The target is a putative glycosyltransferase from Chloroflexota, and the sequence used here may be a single domain of it.

The binding site is built from several pieces of the target chain. One loop runs from Cys30 to Gly33 and another from Ser51 to Ala55. Beside them lie strand residues, including Lys7, Thr35 and Glu56 to Val58, and a helix bearing Trp81, Lys84 and Ser85.

The target sequence is: MKLFKGKLALQQRVLPSYRVPFFDLLASHCENGMTLFAGQARSEEMIVSGSTQLAEHVEARNIHLLNGKFYLCYQTGFINWLEKSNPDALIVEANPRYLSTPFAAKWMHKRAKKVIGWGLGIPFSLKGRGVKGEGQKKFR

The binder is a nanobody of 113 residues, starting from: EVQLVESGGGVVQPGGSLRLSCVASRITVSDYSMAWYRQTPGNQRDWLATINSKGTLIYADSVKGRFTVSRDNAKNTVYLQMNSLRPEDTALYYCRDLFFGYWGQGTLVTVSS

The predicted pose of the binder on its target:
């Protein structure tokens, strides 16, 4: 991965411990640092939260709405985080259930800054092949 | 602009101890993660330890049990206590804020008899 010469910001709904090595690897290639915006899962999701070594984790306040197929999430503090960190690029979790993300993308675009959506990159589409449990069914 | 100033480096014999300080200005050390790195000539900077804004301490395996990171919020200062020093700990030591990505100028530690 080439050295990124600006400040990178990355948003996720939550910060599961298994993704921490990837975020720290990404942060190690950001010359002006990397900040990560993520909040807490619902208790029934059984997600073990992690702590980053190199990426600066800023705690989002997650507002969880509804359940199952109708689940939605709004993250408060998103715009304040962008104003304070003033990043050169923003990577967002591209999930239409996240109601706050379009406002952050608009904030960046108004400033002619890049927004990169990554697919969930989440193996949940591997249901029936990966780790299966009653807890994974709750995320749907 | 954020400034970080390291101090406390010097020459010490193997088995000795040093405490490094990183005094910050225009940033509050308790609000952000602060990290220590070191660098030998011709090599990349190696991460050693992080104290995050929640106070969680995280160490590289190479220094666990010998190095301790801490902070004094009243002095806006981060410390690296280095014990049981070895010749391979000889390096230029840097502190870094992880939110804005600023580096200090470094302080030299030499471990030799």
């Amino acid at each position: 991965m080439k050295l990124f010469k600006g400040k990178l910001a990355l948003q996720q709904r939550v910060l599961p411990s298994y993704r921490v090595p990837f975020f720290d690897l990404l942060a190690s290639h950001c010359e002006n640092g990397m900040t990560l915006f993520a909040g807490q899962a619902r208790s029934e999701e059984m997600i073990v939260s992690g702590s980053t070594q190199l990426a600066e984790h800023v705690e989002a306040r997650n507002i969880h709405l509804l359940n199952g197929k109708f689940y939605l999430c709004y993250q408060t503090g998103f715009i304040n985080w962008l104003e304070k960190s003033n990043p050169d690029a923003l990577i967002v979790e591209a999930n239409p259930r996240y109601l706050s993300t379009p406002f952050a993308a608009k904030w960046m675009h108004k400033r002619a800054k890049k927004v990169i959506g990554w697919g969930l990159g989440i193996p949940f589409s591997l249901k029936g092949r990966g780790v299966k449990g009653e807890g994974q069914k709750k995320f749907r | 602009e954020v400034q970080l100033v390291e101090s406390g480096g010097g020459v010490v014999q193997p088995g000795g101890s040093l405490r490094l300080s990183c005094v910050a200005s225009r940033i509050t050390v308790s609000d952000y993660s602060m990290a220590w790195y070191r660098q030998t000539p011709g090599n990349q900077r190696d991460w050693l330890a992080t104290i995050n804004s929640k106070g969680t301490l995280i160490y590289a395996d190479s220094v666990k049990g010998r190095f301790t990171v801490s902070r004094d919020n009243a002095k806006n200062t981060v410390y690296l206590q280095m014990n049981s020093l070895r010749p391979e700990d000889t390096a230029l030591y840097y502190c870094r804020d992880l939110f804005f990505g600023y580096w200090g100028q470094g302080t030299l530690v030499t471990v030799s008899s």

Numbering runs sequentially along each chain and follows no antibody scheme. All structures and binding effects here come from computation, and none has been measured. Each variant is built on the best design so far, called the baseline, and compared with it.

In the starting complex, the nanobody's CDR1 hydrogen-bonds to the target's Glu56 and Lys84. CDR2 and the framework residues Tyr37 and Trp47 meet the target around Gln53 and Leu54, while CDR3 reaches from the target's Glu31 across to the helix.

## Variant 1: Phe99Trp

Phe99Trp, in CDR3, makes the modelled interaction weaker. The original phenylalanine packs against the target's Thr35, Glu56, Val58, Trp81, Lys84 and Ser85, and its backbone hydrogen-bonds to Lys7. Tryptophan is also aromatic but bulkier, and may be hard to seat between strands and helix in this design. The variant cannot be placed on the target with confidence, so its contacts are unknown. Phe99 stays for this step.

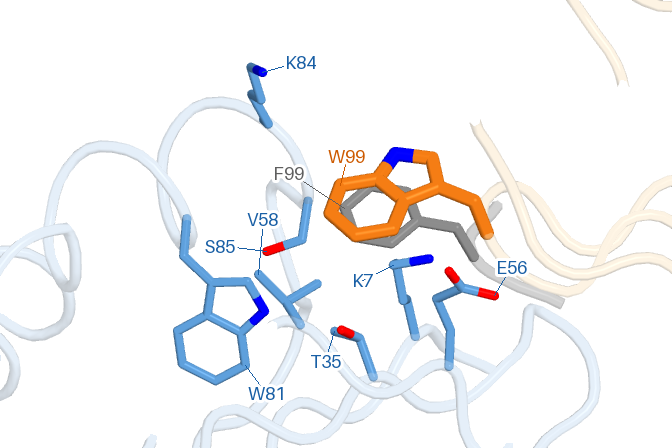
Phe99Trp with the target's Lys7, Thr35, Glu56, Val58, Trp81, Lys84 and Ser85, showing the old side chain in gray, the new one in orange and target residues in blue. Throughout, dashed lines are the polar contacts of just the one model drawn; the text follows the consensus of the predictions, so the two can differ.

## Variant 2: Phe100Gly

With Phe100Gly, at the next CDR3 position, the modelled interaction gets much weaker, and the baseline stands. Phe100 only grazes the target's Lys7, Asn32 and Lys84, so its direct contacts hardly explain the loss, and the glycine variant has no reliable pose. The ring may support the shape of CDR3, whereas glycine removes the side chain and frees the backbone.

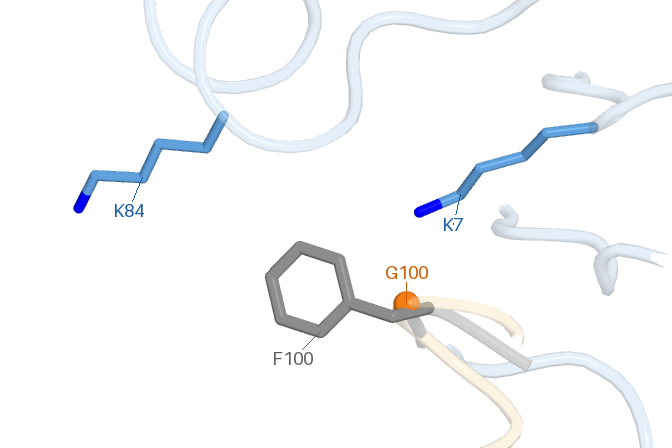
Phe100Gly, drawn with Lys7 and Lys84 of the target.

## Variant 3: Phe100Tyr

Phe100Tyr weakens the modelled interaction greatly and is discarded. Tyrosine keeps the ring that brushes the target and adds only a hydroxyl, yet the binding position becomes uncertain. Aromatic character alone is therefore not enough. A polar tip may be poorly tolerated here, since a buried hydroxyl is costly unless it finds a partner.

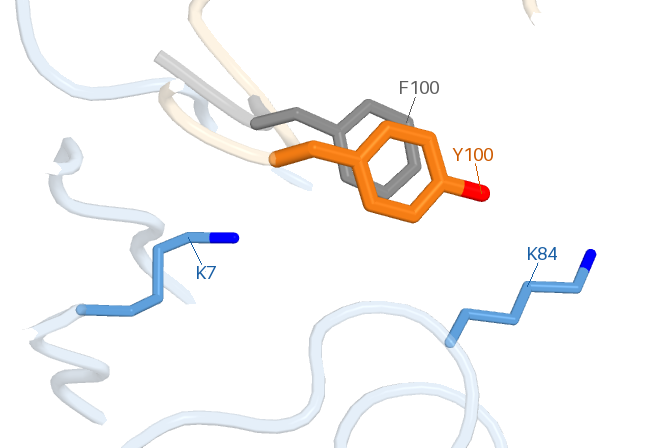
Phe100Tyr beside the target's Lys7 and Lys84.

## Variant 4: Phe100Met

The modelled interaction is weaker with Phe100Met, though by less than with glycine or tyrosine. No dependable pose shows whether phenylalanine's light contacts survive. Methionine is hydrophobic but flexible, so the results together suggest that this position prefers a nonpolar side chain, ideally a flat, rigid one. Phe100 is retained.

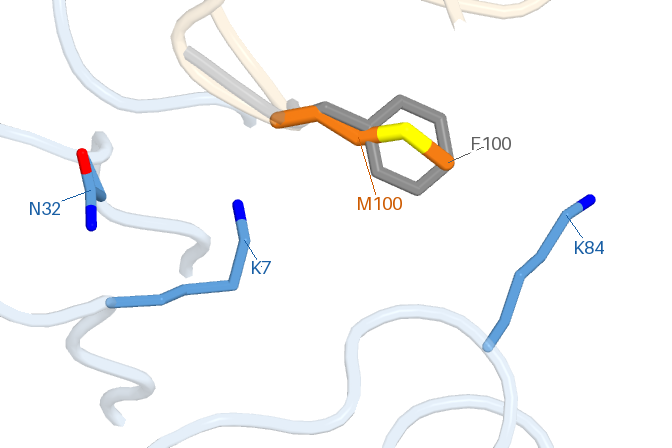
Phe100Met laid onto the baseline's pose, with the target's Lys7, Asn32 and Lys84.

## Variant 5: Leu98Asn

Leu98Asn, also in CDR3, leaves the modelled interaction far weaker. In the baseline, Leu98 joins the binder's Tyr37 and Trp47 in packing against the target's Leu54. Asparagine is similar in size but polar, and probably makes a poor member of this hydrophobic cluster, although the variant's placement is too uncertain to confirm that. The leucine stays.

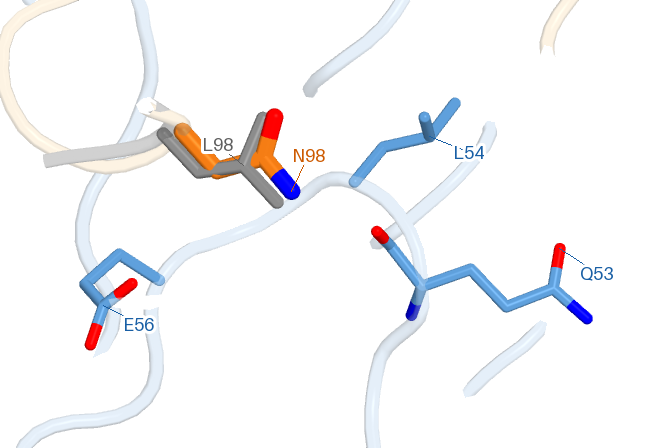
Leu98Asn superimposed on the baseline's pose, near the target's Gln53, Leu54 and Glu56.

## Variant 6: Phe99Tyr

Under Phe99Tyr, the modelled interaction becomes much weaker, and the replacement is dropped. The broad packing of Phe99 gives way to a complex with no well-defined arrangement. The added hydroxyl lengthens the side chain and needs a hydrogen-bond partner, which the surface around the target's Val58 and Trp81 may not offer in the right place.

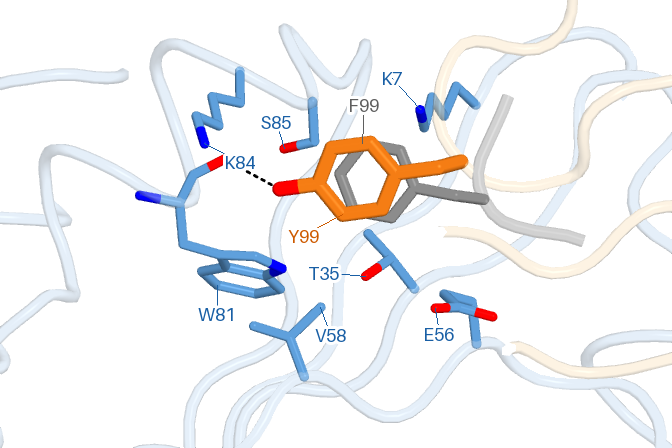
Phe99Tyr among the target's Lys7, Thr35, Glu56, Val58, Trp81, Lys84 and Ser85.

## Variant 7: Tyr32His + Phe99Trp

Tyr32His + Phe99Trp, pairing CDR1 with CDR3, makes the modelled interaction stronger and becomes the baseline. The binder's Tyr32 hydrogen-bonds to the target's Lys84, whereas His32 gives up that bond and lightly touches Glu56. Trp99 keeps the backbone bond to Lys7 and phenylalanine's packing partners, except Trp81. Elsewhere, the binder's Thr50 gains packing against Gln53, and its Arg96 gains a hydrogen bond to the backbone of Cys30.

Phe99Trp alone is unfavorable, so its outcome here depends on the histidine. Perhaps the smaller residue leaves room for tryptophan near the target's Lys84. Tyr32His is not tested alone, however, so the gain belongs to the pair.

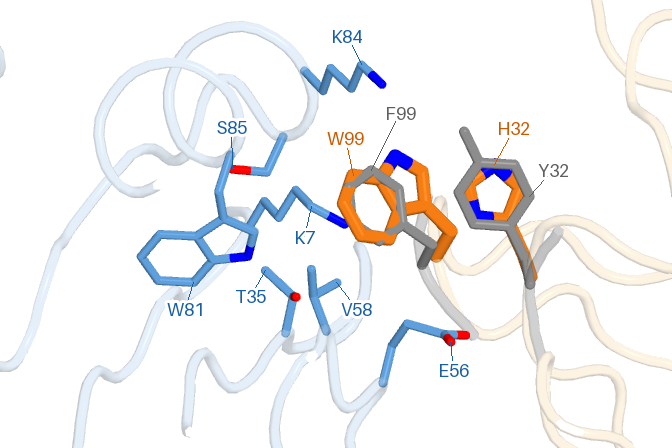
Tyr32His + Phe99Trp with the target's Lys7, Thr35, Glu56, Val58, Trp81, Lys84 and Ser85.

## Variant 8: Lys54His + Phe100Thr

Lys54His + Phe100Thr, in CDR2 and CDR3, gives a far weaker modelled interaction, and neither is kept. In the baseline, the binder's Lys54 forms a salt bridge with the target's Glu59, while Phe100 skims Lys7 and Glu31 to Gly33. Histidine is shorter than lysine and usually neutral, and threonine is small and polar. The loss fits the earlier sensitivity of position 100, but the variant has no trustworthy pose and the two effects cannot be separated.

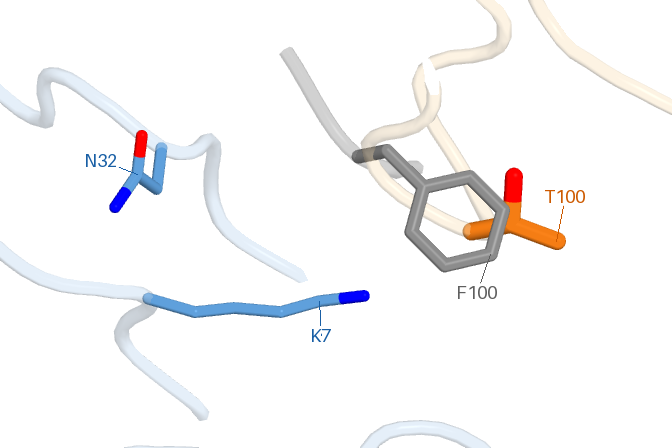
The Phe100Thr replacement, with the target's Lys7 and Asn32.

## Variant 9: Thr50Trp

The modelled interaction gets much weaker with Thr50Trp in CDR2. Threonine packs against the target's Gln53 and hydrogen-bonds to its backbone, a close fit suited to a small hydroxyl-bearing residue. Tryptophan lacks that hydroxyl and probably crowds the loop, though its position cannot be modelled with confidence. Thr50 remains.

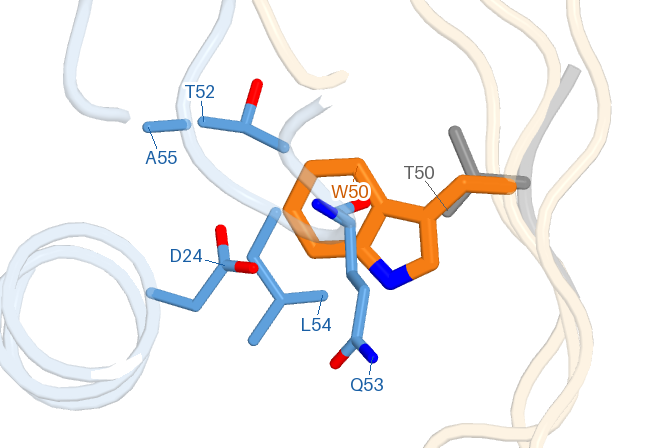
Thr50Trp laid onto the baseline's pose, with the target's Asp24, Thr52, Gln53, Leu54 and Ala55.

## Variant 10: Ile58Phe

Ile58Phe, in CDR2, strengthens the modelled interaction and is carried forward. Both side chains pack against the target's Ser51 and Gln53, so the contacts alone do not explain the gain. A flat ring may cover this loop better than a branched chain does. The salt bridge from the binder's Lys54 to the target's Glu59 disappears, suggesting that the interface can do without it.

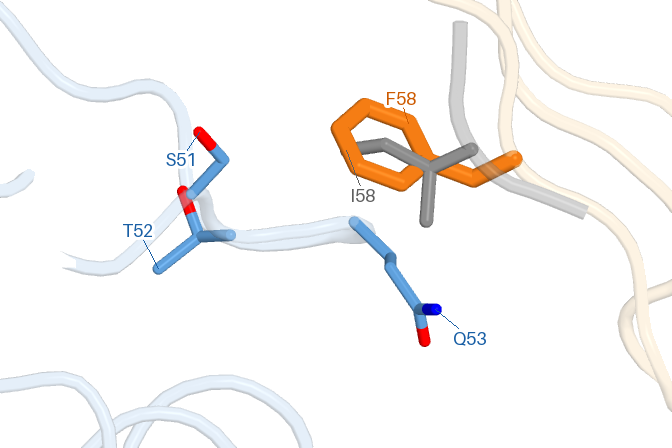
Ile58Phe next to the target's Ser51, Thr52 and Gln53.

## Variant 11: Gly101Ala

With Gly101Ala in CDR3, the modelled interaction gets stronger, giving a new baseline. Glycine makes only faint contact with the target's Glu31, Asn32 and Gly33, while alanine packs against Asn32. The methyl group plausibly fills a small gap and may also stiffen the loop. The gain comes even though the binder's Arg96 loses its bond to the backbone of the target's Cys30.

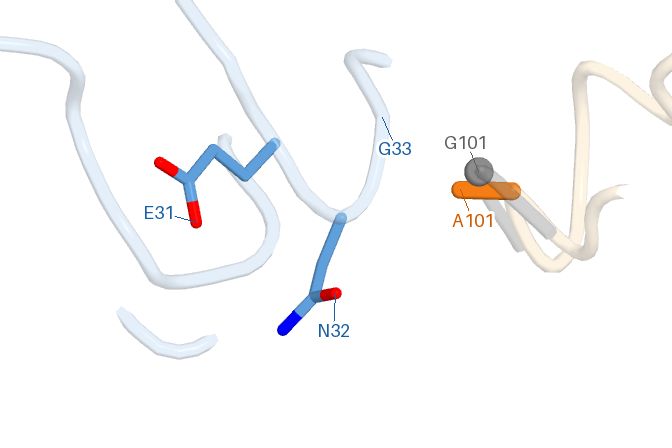
Gly101Ala with Glu31, Asn32 and Gly33 of the target.

## Variant 12: Ala101Tyr

Ala101Tyr turns the modelled interaction weaker, so alanine stays. Tyrosine extends the packing from the target's Asn32 to Glu31 and Gly33 as well, but the binder's Trp99 loses its packing against Thr35. The large ring may nudge CDR3 out of its best position. Extra contact at one residue can come at a neighbor's expense.

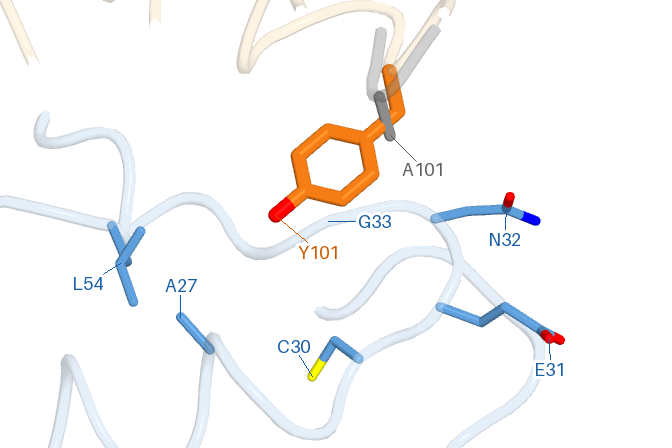
Ala101Tyr with the target's Ala27, Cys30, Glu31, Asn32, Gly33 and Leu54.

## Variant 13: Phe58Leu + Ala101Leu

Phe58Leu + Ala101Leu makes the modelled interaction much weaker, and the baseline is unchanged. The binder's Phe58 by now covers the target's Ser51, Thr52 and Gln53, and Ala101 rests against Asn32. With both leucines, no convincing pose emerges. Losing the ring at 58 and adding bulk at 101 are both plausible causes given the earlier variants, but neither is isolated here.

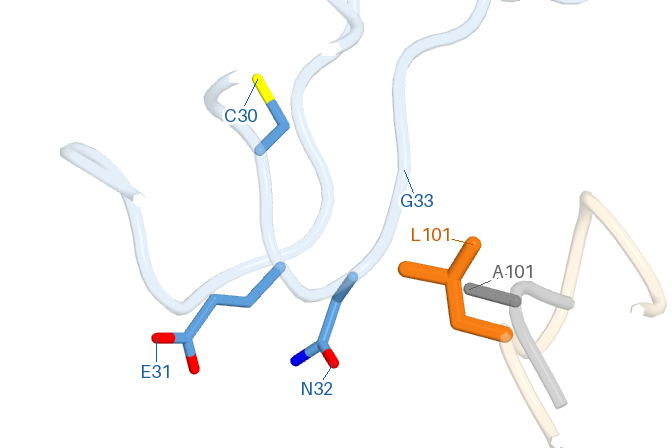
The Ala101Leu replacement beside the target's Cys30, Glu31, Asn32 and Gly33.

## Variant 14: Ser33Tyr

The modelled interaction grows stronger with Ser33Tyr in CDR1, which joins the baseline. Serine hydrogen-bonds to the target's Glu56 through both side chain and backbone. Tyrosine keeps the backbone bond, packs against Gln53, Ala55, Glu56 and His57, and hydrogen-bonds to Thr52 and the backbone of His57. The binder's His32 also gains a hydrogen bond to Glu56, perhaps making up for the one serine's side chain supplied. This surface appears to suit tyrosine because it offers both a place for the ring and polar partners within reach.

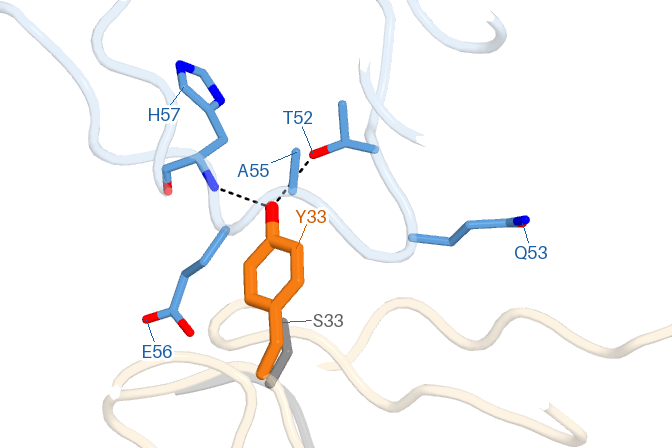
Ser33Tyr with the target's Thr52, Gln53, Ala55, Glu56 and His57.

## Variant 15: Tyr33His

Tyr33His leaves the modelled interaction far weaker and is not adopted. Histidine has a ring and can hydrogen-bond, but it is shorter and probably cannot reproduce tyrosine's reach to the target's Thr52 and His57. That remains an inference, since the variant has no reliable placement.

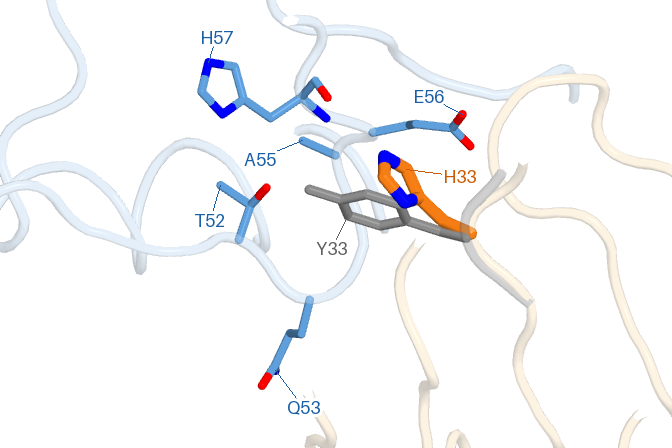
Tyr33His laid onto the baseline's pose, with the target's Thr52, Gln53, Ala55, Glu56 and His57.

## The final design

The best design is variant 14, which carries Tyr32His + Ser33Tyr + Ile58Phe + Phe99Trp + Gly101Ala. Its modelled interaction is far stronger than the starting design's, and its interface is predicted with confidence.

Its sequence is: EVQLVESGGGVVQPGGSLRLSCVASRITVSDHYMAWYRQTPGNQRDWLATINSKGTLFYADSVKGRFTVSRDNAKNTVYLQMNSLRPEDTALYYCRDLWFAYWGQGTLVTVSS

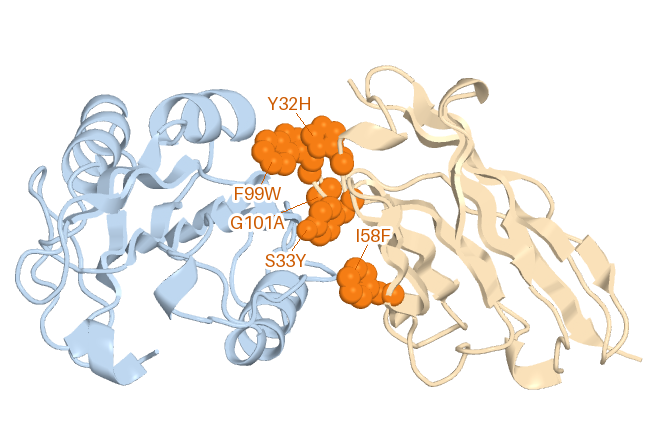
The whole final complex, with the target in pale blue, the binder in pale orange and side chains that differ from the start as orange spheres.

## What this target wants from a binder

The predictions favor a large aromatic residue at binder position 99, lying between the target's strands and helix, with its backbone bonded to Lys7. Tryptophan is favored there in company with His32. Tyr33 supplies packing and hydrogen bonds between the target's Thr52 and His57, and His32 bonds to Glu56.

Along the target's Ser51 to Leu54, the predictions favor a ring at binder position 58, a small hydroxyl-bearing residue at 50 and a hydrophobic one at 98, alongside Trp47. At the other loop, the binder's Arg96 bonds to the backbone of Glu31, and a side chain as small as alanine at 101 suits Asn32. Position 100 does best as phenylalanine despite its slight contact.

The predictions argue against bulk at binder positions 50 and 101, a polar residue at 98, tyrosine at 99 or 100, and histidine in place of Tyr33.